# Trial by trial: antibody substitutions against a phage head-tail adaptor

The target is a putative phage head-tail adaptor of the SPP1 family, from Paracoccus; the sequence may be only one domain of it.

Target sequence: METPTAADLNRIAAFYEPVEDRDDDGMIVQDWILRFTLAAHVLYLRGSEAVMQARLQSKNPAIITIRHSVQARAITSEWRVKVDGRTFEIQEDPRPDQGRRTLAMLAQA

Starting antibody Fv: VH: QVQLQQSGPGLVKPSQTLSLTCTVAGGSIRRITFSWSWIRQPAGKGLEWIGRIRYDGSTNYNPSLKSRVTISVDTSKNQFSLRLSSVTAEDTAVYYCARGKNDGGSEFFEVDVWGKGTTVTVSS VL: AIRMTQSPSSLSASVGDRVTITCQASQDDNGPVNWYQQKPGKAPKLLIYVTTDLQTGVPSRFSGSGFGTDFTFTISSLQPEDIATYYCQQSYGGLLTFGQGTKLEIK

Modelled complex:
């Protein structure tokens, strides 16, 4: 599977970091902070590809690819990404390609 | 649900300081994922963002107004306030307080809760 | 600072028409665009955030799209209650900028 080129990064992906806060009653609540948006490529996976990639359940599994940058390295599997009108849960920490030009992450919505 | 309750005078004389206060009801101003904005709209005109403040006192102001604007937060009263100094007739507008969502110090946020607005007239 | 330019500044359309409003950012900051509706005499209301996502309770006839510096807001089938002024908004470096607004009237 070819690594996407810069021209292939034709979507805006919004990256949210989880944060814990307390409500007025002192109860722990989980909120999400938009940290940044990045140009992204979204590859939707079919059944056999999803099984090979992480045994994902039948949802919208995808590989989301972005430019490698200092900012992008903060992304972990605890983060969420919104793209194509969907909120994806990142399944594993993003992985660089061999040239360290892009980061790819397995996600499902 | 969260509601924003505005208070302050509707008439201010030129060269004076405009002061408005917004009380957050049904939620906490201490939440780290929110920011608190002032936005104004002259009659028949568009929206102009004045500035925002977060729970820790950090601020960002519209560069065109920055020299005259102070926004402050009082967490014990669950309130935030606007001071706009040296007003002229050009500052006549409806002033809204508003909540910014997902503003953890990032560059991007949306404004999801708005006060009802306070009409402020600057006149002799 | 970023400027947001809306087109058109006003328009009239018939009930059932597809309405399109565009918003152009003065520079590409990889930032999303939010859309607001303001009915006469009322405060603005958030309709669409992060370019494409509908706020809770917003009818599905409203949609948003865009990439780079060019963003589009669409009403698929105009309804009488959609008479309003619509604003786009982006933030950059903690600074929030609104477009100048688009006044929508029903013929």
């Amino acid at each position: 599977m070819e690594t996407p080129t810069a021209a292939d990064l034709n979507r805006i992906a919004a990256f949210y970091e989880p944060v814990e806060d307390r409500d007025d009653d002192g109860m722990i609540v989980q909120d999400w902070i938009l940290r940044f948006t990045l140009a992204a490529h979204v590859l939707y996976l079919r059944g056999s590809e999803a099984v090979m990639q992480a045994r994902l359940q039948s949802k919208n599994p995808a590989i989301i690819t972005i430019r490698h940058s200092v900012q992008a390295r903060a992304i972990t599997s605890e983060w969420r990404v919104k793209v194509d009108g969907r909120t994806f849960e990142i399944q594993e920490d993003p992985r660089p390609d061999q040239g360290r030009r892009t980061l790819a992450m397995l996600a499902q919505a | 649900q969260v509601q924003l309750q505005q208070s302050g005078p509707g008439l201010v004389k030129p060269s004076q300081t405009l002061s408005l206060t917004c009380t957050v009801a049904g939620g906490s101003i201490r939440r780290i994922t929110f920011s608190w904005s002032w936005i104004r709209q002259p009659a028949g005109k568009g929206l102009e963002w004045i500035g925002r403040i977060r729970y820790d006192g950090s601020t960002n102001y519209n560069p065109s107004l920055k020299s005259r604007v102070t926004i402050s937060v009082d967490t014990s009263k669950n309130q935030f306030s606007l001071r706009l100094s040296s007003v002229t007739a050009e500052d006549t507008a409806v002033y809204y307080c508003a909540r910014g969502k997902n503003d953890g110090g990032s560059e991007f946020f949306e404004v999801d809760v708005w006060g009802k607005g306070t009409t402020v007239t600057v006149s002799s | 600072a970023i400027r947001m330019t809306q087109s058109p500044s006003s328009l009239s359309a018939s009930v059932g028409d597809r309405v399109t409003i565009t918003c152009q950012a003065s520079q590409d900051d990889n930032g999303p665009v939010n859309w607001y509706q303001q009915k006469p005499g009322k405060a603005p209301k958030l309709l669409i955030y992060v370019t494409t996502d509908l706020q809770t309770g917003v009818p599905s006839r409203f949609s948003g799209s865009g990439f780079g510096t060019d963003f589009t807001f669409t009403i698929s089938s105009l309804q009488p209650e959609d008479i309003a002024t619509y604003y786009c908004q982006q933030s950059y470096g903690g600074l929030l900028t609104f477009g100048q607004g688009t006044k929508l009237e029903i013929k």

Every structure, contact and change in binding described here was computed from predicted complexes, and none was measured. Numbering runs sequentially along each chain; H: and L: mark the antibody's heavy and light chains, and residues without a prefix belong to the target.

## Trial 1: H:G26I, H:F34H and H:F108L

The first two substitutions fell in CDR-H1, where neither H:G26 nor H:F34 had a steady contact with the target. The third was in CDR-H3, where the ring of H:F108 lay against L34 and F36.

Predicted affinity was essentially unchanged, and the parent sequence stayed as it was. H:L108 kept L34 but lost F36, while H:I26 and H:H34 gained no steady contact. Elsewhere, the side chain of H:N102 gained a hydrogen bond to the backbone of W32, and the salt bridge between L:D53 and K82 disappeared. These two polar changes may have roughly cancelled.

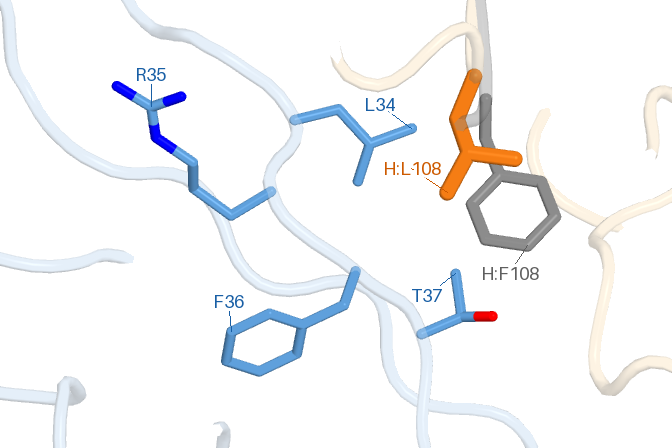
Close-up of H:F108L, with the old side chain in gray, the new one in orange and target residues L34, R35, F36 and T37 in blue. Here and below, any dashes link polar atoms that lie close in one sampled model; the discussion ignores those that don't recur across predictions.

## Trial 2: H:F108L and H:E110Y

H:F108L was tried again on the starting sequence, this time with H:E110Y, also in CDR-H3. H:F108 touched L34 and F36; H:E110 had no steady target contact.

The pair was predicted to improve binding, and both substitutions were carried into the parent sequence. H:L108 rested on L34 alone, and H:Y110 still touched nothing steadily. The gain appeared at H:N102, which now lay against I33 and L34 and whose side chain hydrogen-bonded to the backbone of L34. That new anchoring probably contributed, but the trial cannot say which substitution brought it about.

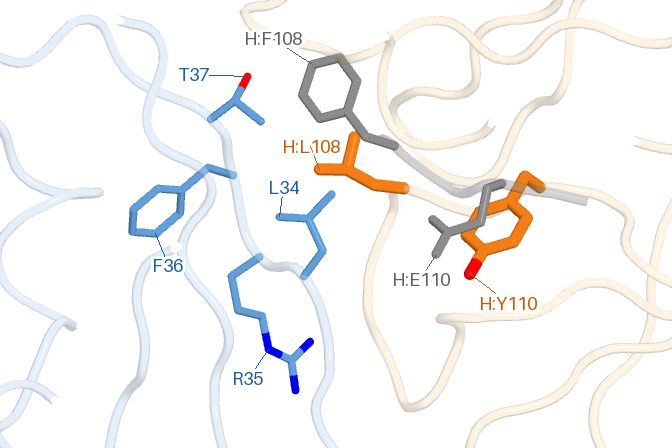
Close-up of H:F108L and H:E110Y, with target residues L34, R35, F36 and T37.

## Trial 3: H:I32Y, L:N30Q and L:V50F

In the parent sequence, H:I32 in CDR-H1 made a backbone hydrogen bond to D21 and sat against it. L:N30 in CDR-L1 made a backbone hydrogen bond to T37, and L:V50 in CDR-L2 nestled against L34.

Predicted affinity fell sharply, and none of the three was kept. The model no longer placed the antibody reliably, so there are no new contacts to compare. All three new side chains are larger than the old ones, and crowding is a plausible cause, though the trial does not show where.

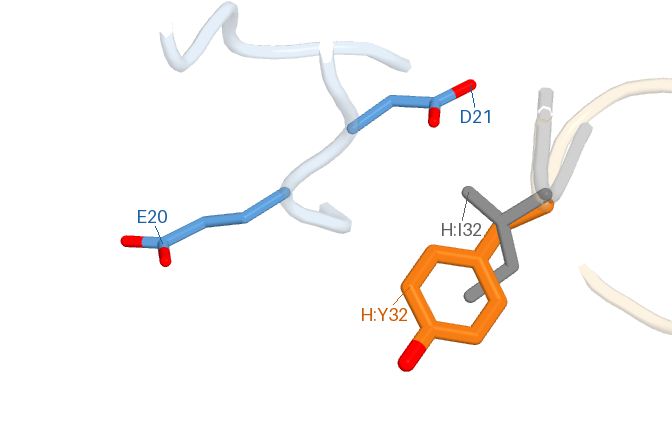
Close-up of H:I32Y, the variant laid onto the earlier design's pose, with target residues E20 and D21.

## Trial 4: H:G26V and H:N102L

H:G26 made only slight contact with D24. H:N102, in CDR-H3, lay against I33 and L34 and used its side chain to hydrogen-bond to the L34 backbone.

This pair was predicted to impair binding severely, and the parent sequence was retained. Again the binding pose became unreliable. Leucine can rest against nonpolar neighbors but cannot form asparagine's side-chain hydrogen bond, which is a likely part of the loss; H:G26V may also have contributed.

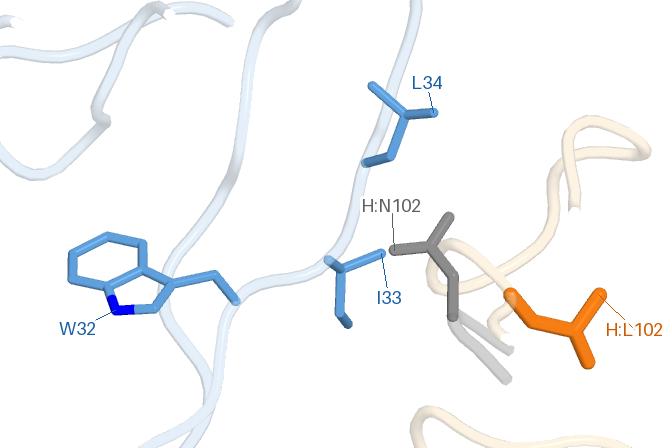
Close-up of H:N102L, with target residues W32, I33 and L34.

## Trial 5: H:G26I, H:F34H and H:G104V

H:G26 still only grazed D24, and H:F34 had no steady contact. H:G104, in CDR-H3, made a backbone hydrogen bond to R35.

Together the three raised predicted affinity, and all entered the parent sequence. H:V104 gave up the bond to R35 and settled against I33, while H:I26 and H:H34 made no steady contacts. Two other hydrogen bonds were lost: from the H:S28 backbone to D24, and from the H:S106 side chain to the L34 backbone. A nonpolar side chain facing I33, where glycine offered none, may have outweighed those losses, but the three effects were not separated.

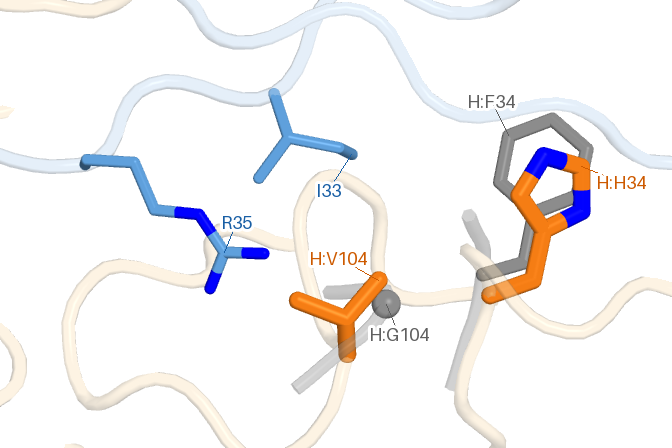
Close-up of H:G104V and H:F34H, with target residues I33 and R35.

## Trial 6: H:G27D

H:G27, in CDR-H1, came only lightly into contact with D24.

Alone, this substitution was predicted to impair binding, so glycine was kept. H:D27 touched D24 no more firmly than before, and H:T33 lost its contact with I33. Placing a negative charge beside an aspartate probably caused repulsion.

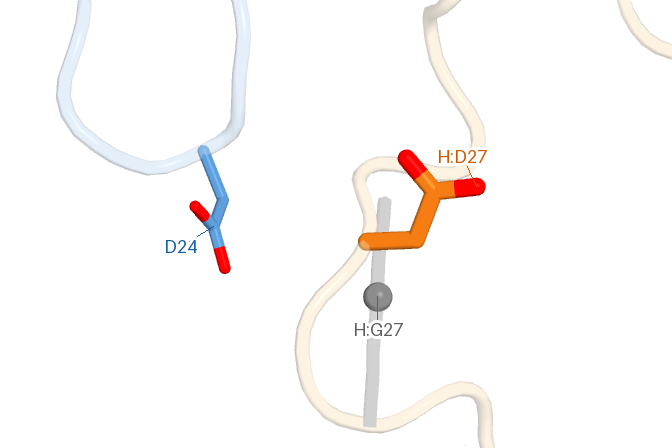
Close-up of H:G27D, with target residue D24.

## Trial 7: H:G100L

H:G100 lies in CDR-H3 and had no steady contact with the target.

Predicted affinity increased, and with no other change in the trial, the gain belongs to H:G100L, which joined the parent sequence. H:L100 itself still touched nothing steadily. The differences were in CDR-H1: H:S28 regained its backbone hydrogen bond to D24 and lay against that residue, while H:R31 gained a salt bridge with D24 and lost one with D31. The effect therefore seems indirect, and the contacts do not show how it was transmitted.

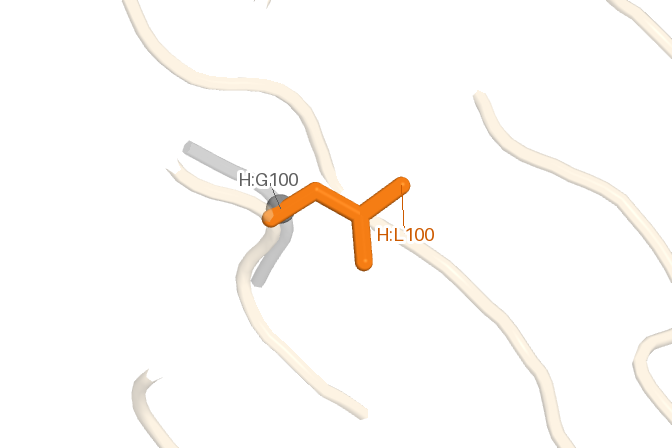
Close-up of H:G100L, with no target residue close enough to be drawn.

## Trial 8: H:G27Q and H:S28T

H:G27 made slight contact with D24. Its neighbor H:S28 held D24 more firmly, through a backbone hydrogen bond and close packing.

Predicted affinity decreased, and the parent sequence was unchanged. H:Q27 did no more than glycine had, and H:T28 kept the backbone bond but lost the packing. H:R31 exchanged its salt bridge with D24 for one with D31, and H:I32 lost R22, although the H:S106 side chain recovered its bond to the L34 backbone. The bulkier side chains may have disturbed the close fit around D24.

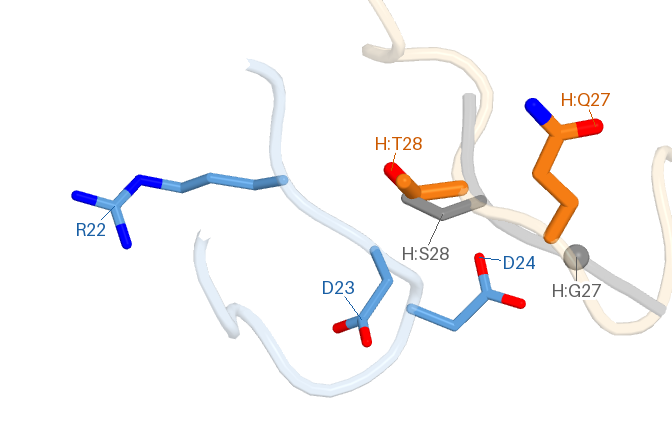
Close-up of H:S28T and H:G27Q, with target residues R22, D23 and D24.

## Trial 9: H:G27M

The same glycine, lightly touching D24, was replaced on its own by methionine.

The substitution was predicted to impair binding severely and was not kept. H:M27 had no steady contact. H:S28 no longer lay against D24, H:R31 lost its salt bridge there, and H:I32 lost R22; a regained H:S106 bond to the L34 backbone did not compensate. A long nonpolar side chain is probably poorly suited to a spot beside a charged aspartate.

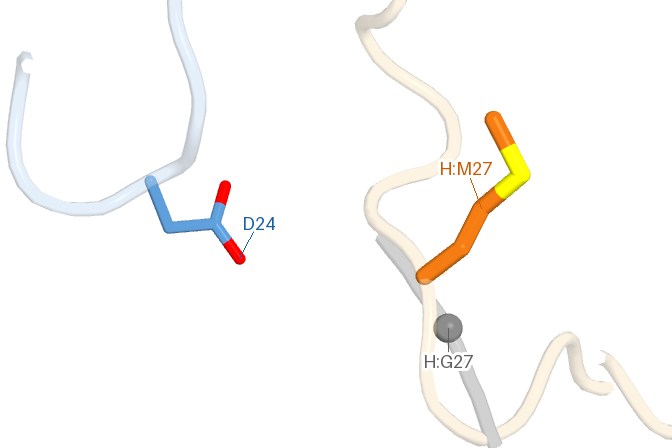
Close-up of H:G27M, with target residue D24.

## Trial 10: H:R31N and L:N30L

H:R31, in CDR-H1, formed salt bridges with D21 and D24, hydrogen-bonded through its side chain to the R22 backbone and lay against D23. L:N30 made its backbone hydrogen bond to T37.

Predicted affinity dropped steeply, and both original residues stayed. H:N31 only brushed D21 and R22, and L:L30 had no steady contact. H:I32 and H:T33 also lost their contacts with R22 and I33, respectively. Asparagine is neutral and cannot replace arginine's salt bridges, a likely contributor to the loss, though L:N30L may have added to it.

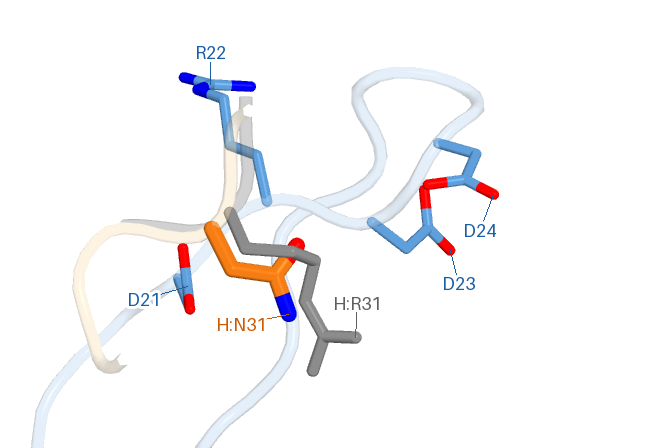
Close-up of H:R31N, with target residues D21, R22, D23 and D24.

## Trial 11: H:R31W and H:L108Y

The same arginine, with its acidic partners, was changed again, together with H:L108, which lay against L34 and R35.

The outcome was another large predicted loss of affinity, and the parent sequence stood. H:W31 sat against D21 and V29, and H:Y108 exchanged L34 for F36 while keeping R35. Tryptophan offers surface but no positive charge, so the missing salt bridges again seem relevant; the share due to H:L108Y is unknown.

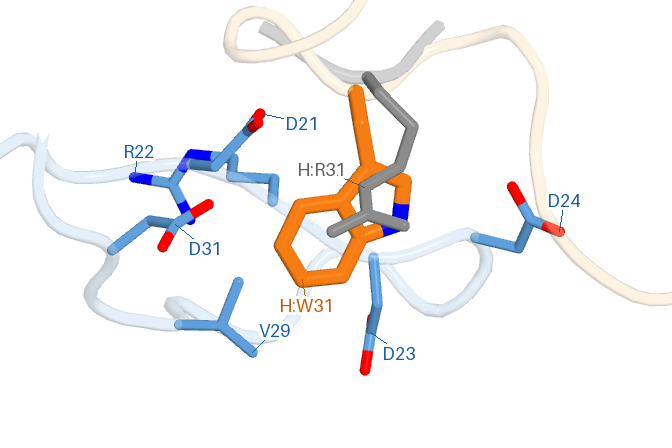
Close-up of H:R31W, with target residues D21, R22, D23, D24, V29 and D31.

## Trial 12: H:T33R and H:V104Q

H:T33, in CDR-H1, was richly engaged: a backbone hydrogen bond to D21, side-chain hydrogen bonds to D21 and D31, and packing against both and I33. H:V104 also lay against I33.

The pair was predicted to impair binding severely, and neither was adopted. The pose was no longer dependable, so individual contacts cannot be followed. Polar glutamine is a poor match for I33, which may have contributed, but the much larger arginine was changed in at the same time.

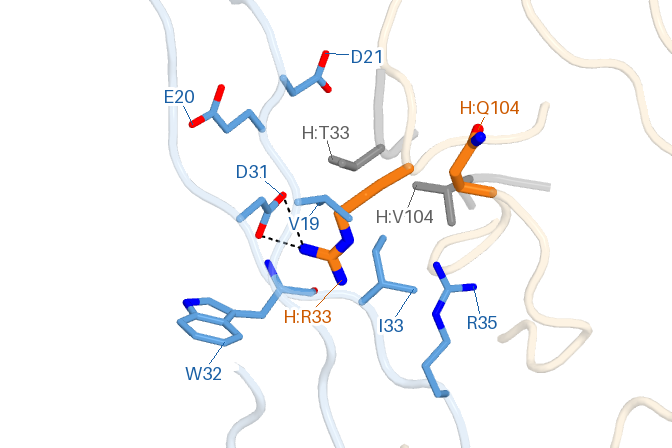
Close-up of H:T33R and H:V104Q, with target residues V19, E20, D21, D31, W32, I33 and R35.

## Trial 13: H:S28T, H:I32M and H:L108V

H:S28 held D24 by backbone hydrogen bond and packing; H:I32 bonded to D21 through its backbone and lay against D21 and R22; H:L108 covered L34 and R35.

Predicted affinity fell by a wide margin, and all three were dropped. H:T28 merely skimmed R22 and D23. H:M32 kept its backbone bond but sat against E20 and D21, and H:V108 reached only L34. New salt bridges from H:K101 to D31 and H:D103 to R35 did not rescue the design, and H:V104 lost I33. The shorter valine probably covered less of the target than leucine, one of several possible causes.

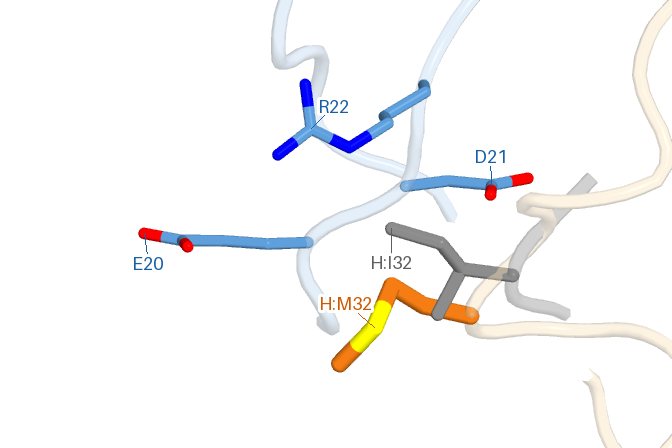
Close-up of H:I32M, with target residues E20, D21 and R22.

## Trial 14: L:V50I

L:V50, in CDR-L2, rested against L34.

This single substitution was predicted to impair binding, and valine stayed. H-chain contacts were not recorded as changing, and L:I50 actually touched more, adding Y16 to L34. The contacts do not explain the loss; slight crowding from the larger side chain is possible.

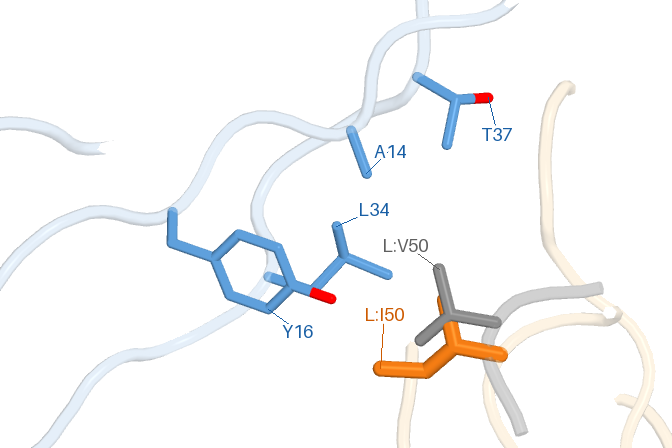
Close-up of L:V50I, with target residues A14, Y16, L34 and T37.

## Trial 15: H:G27H, H:S28N and H:R30D

All three lie in CDR-H1. H:G27 brushed D24, H:S28 held it by backbone hydrogen bond and packing, and H:R30 lightly touched R22.

Predicted affinity declined greatly, and the parent sequence was kept. H:H27 gained a side-chain hydrogen bond and packing with D24, and H:R31 added a salt bridge with D31. Against that, H:N28 kept only its backbone bond, H:D30 had no steady contact, H:I32 lost R22, and H:T33 lost its packing against D21 and I33. Reversing the charge at H:R30, on a loop facing several aspartates, may have been unfavorable, but the three effects cannot be separated.

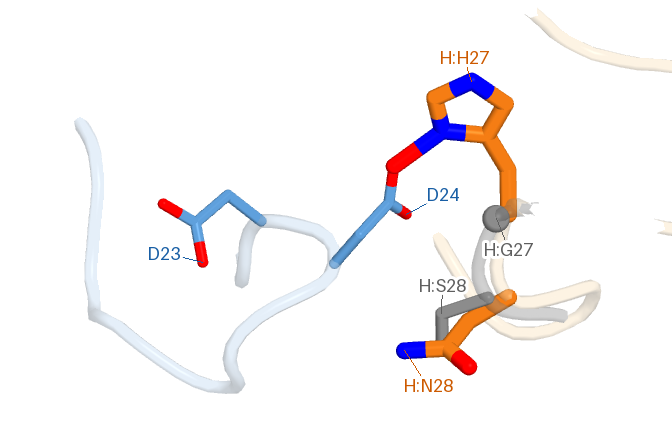
Close-up of H:S28N and H:G27H, with target residues D23 and D24.

## Trial 16: H:N102I and L:N30L

H:N102 lay against I33 and L34 with its side chain bonded to the L34 backbone, and L:N30 made its backbone bond to T37.

The two were predicted to impair binding severely, and both asparagines remained. The pose was again unreliable. Isoleucine, like leucine in trial 4, cannot supply the side-chain hydrogen bond, which probably mattered, although L:N30L was present too.

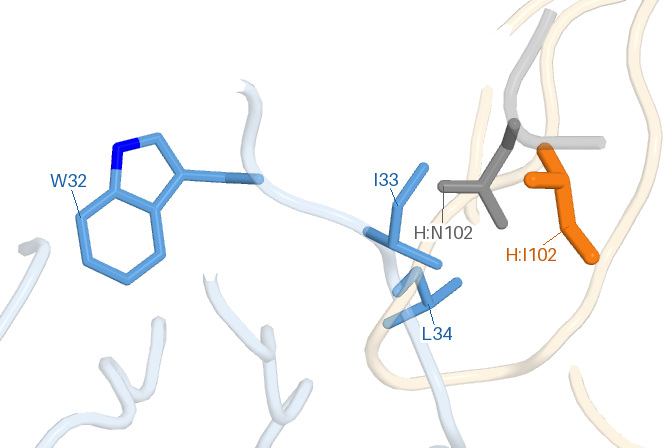
Close-up of H:N102I, the variant laid onto the earlier design's pose, with target residues W32, I33 and L34.

## The final design

The best design was the parent sequence left by trial 7. It carries H:G26I, H:F34H, H:G100L, H:G104V, H:F108L and H:E110Y, and its predicted affinity is far higher than that of the starting antibody.

Final antibody Fv: VH: QVQLQQSGPGLVKPSQTLSLTCTVAIGSIRRITHSWSWIRQPAGKGLEWIGRIRYDGSTNYNPSLKSRVTISVDTSKNQFSLRLSSVTAEDTAVYYCARLKNDVGSELFYVDVWGKGTTVTVSS VL: AIRMTQSPSSLSASVGDRVTITCQASQDDNGPVNWYQQKPGKAPKLLIYVTTDLQTGVPSRFSGSGFGTDFTFTISSLQPEDIATYYCQQSYGGLLTFGQGTKLEIK

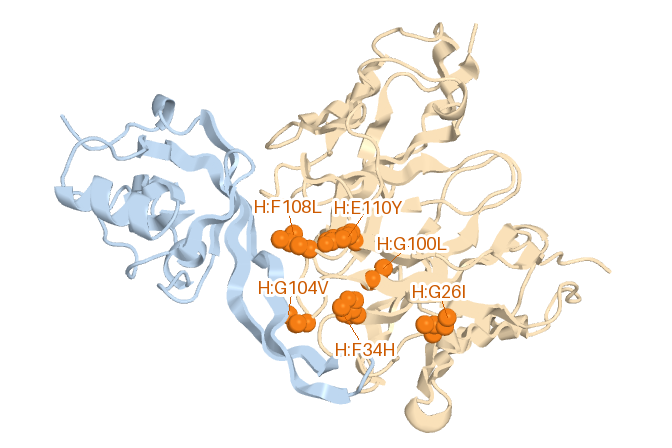
The whole final complex, with the target in pale blue, the binder in pale orange and the side chains that differ from the start as orange spheres.

## What this target wants from a binder

The predictions favor a positive charge at H:31, facing the acidic stretch D21 to D24. Both neutral replacements coincided with large losses, though each came with a second substitution. Beside it, H:27 is best left as glycine: aspartate and methionine each did worse alone, and glutamine and histidine did worse in combinations. Serine at H:28 and threonine at H:33 suit the close, partly polar contacts with D24, D21 and D31, but their replacements were never tested alone.

Against the strand around I33 and L34, the favored CDR-H3 surface is mixed. H:102 wants a side chain that can hydrogen-bond to the L34 backbone, and purely nonpolar leucine and isoleucine are best avoided. Valine at H:104 and leucine at H:108 offer nonpolar cover, with support that comes only from combined substitutions. H:G100L helped on its own without touching the target, a reminder that residues outside the contact surface can matter.

On the light chain, a compact valine at L:50 is favored over isoleucine. L:N30 reaches T37 through its backbone, and every trial that replaced it fared much worse, always alongside other changes. L:D53 pairs with K82 by opposite charge, a sensible contact to keep, although no substitution tested it.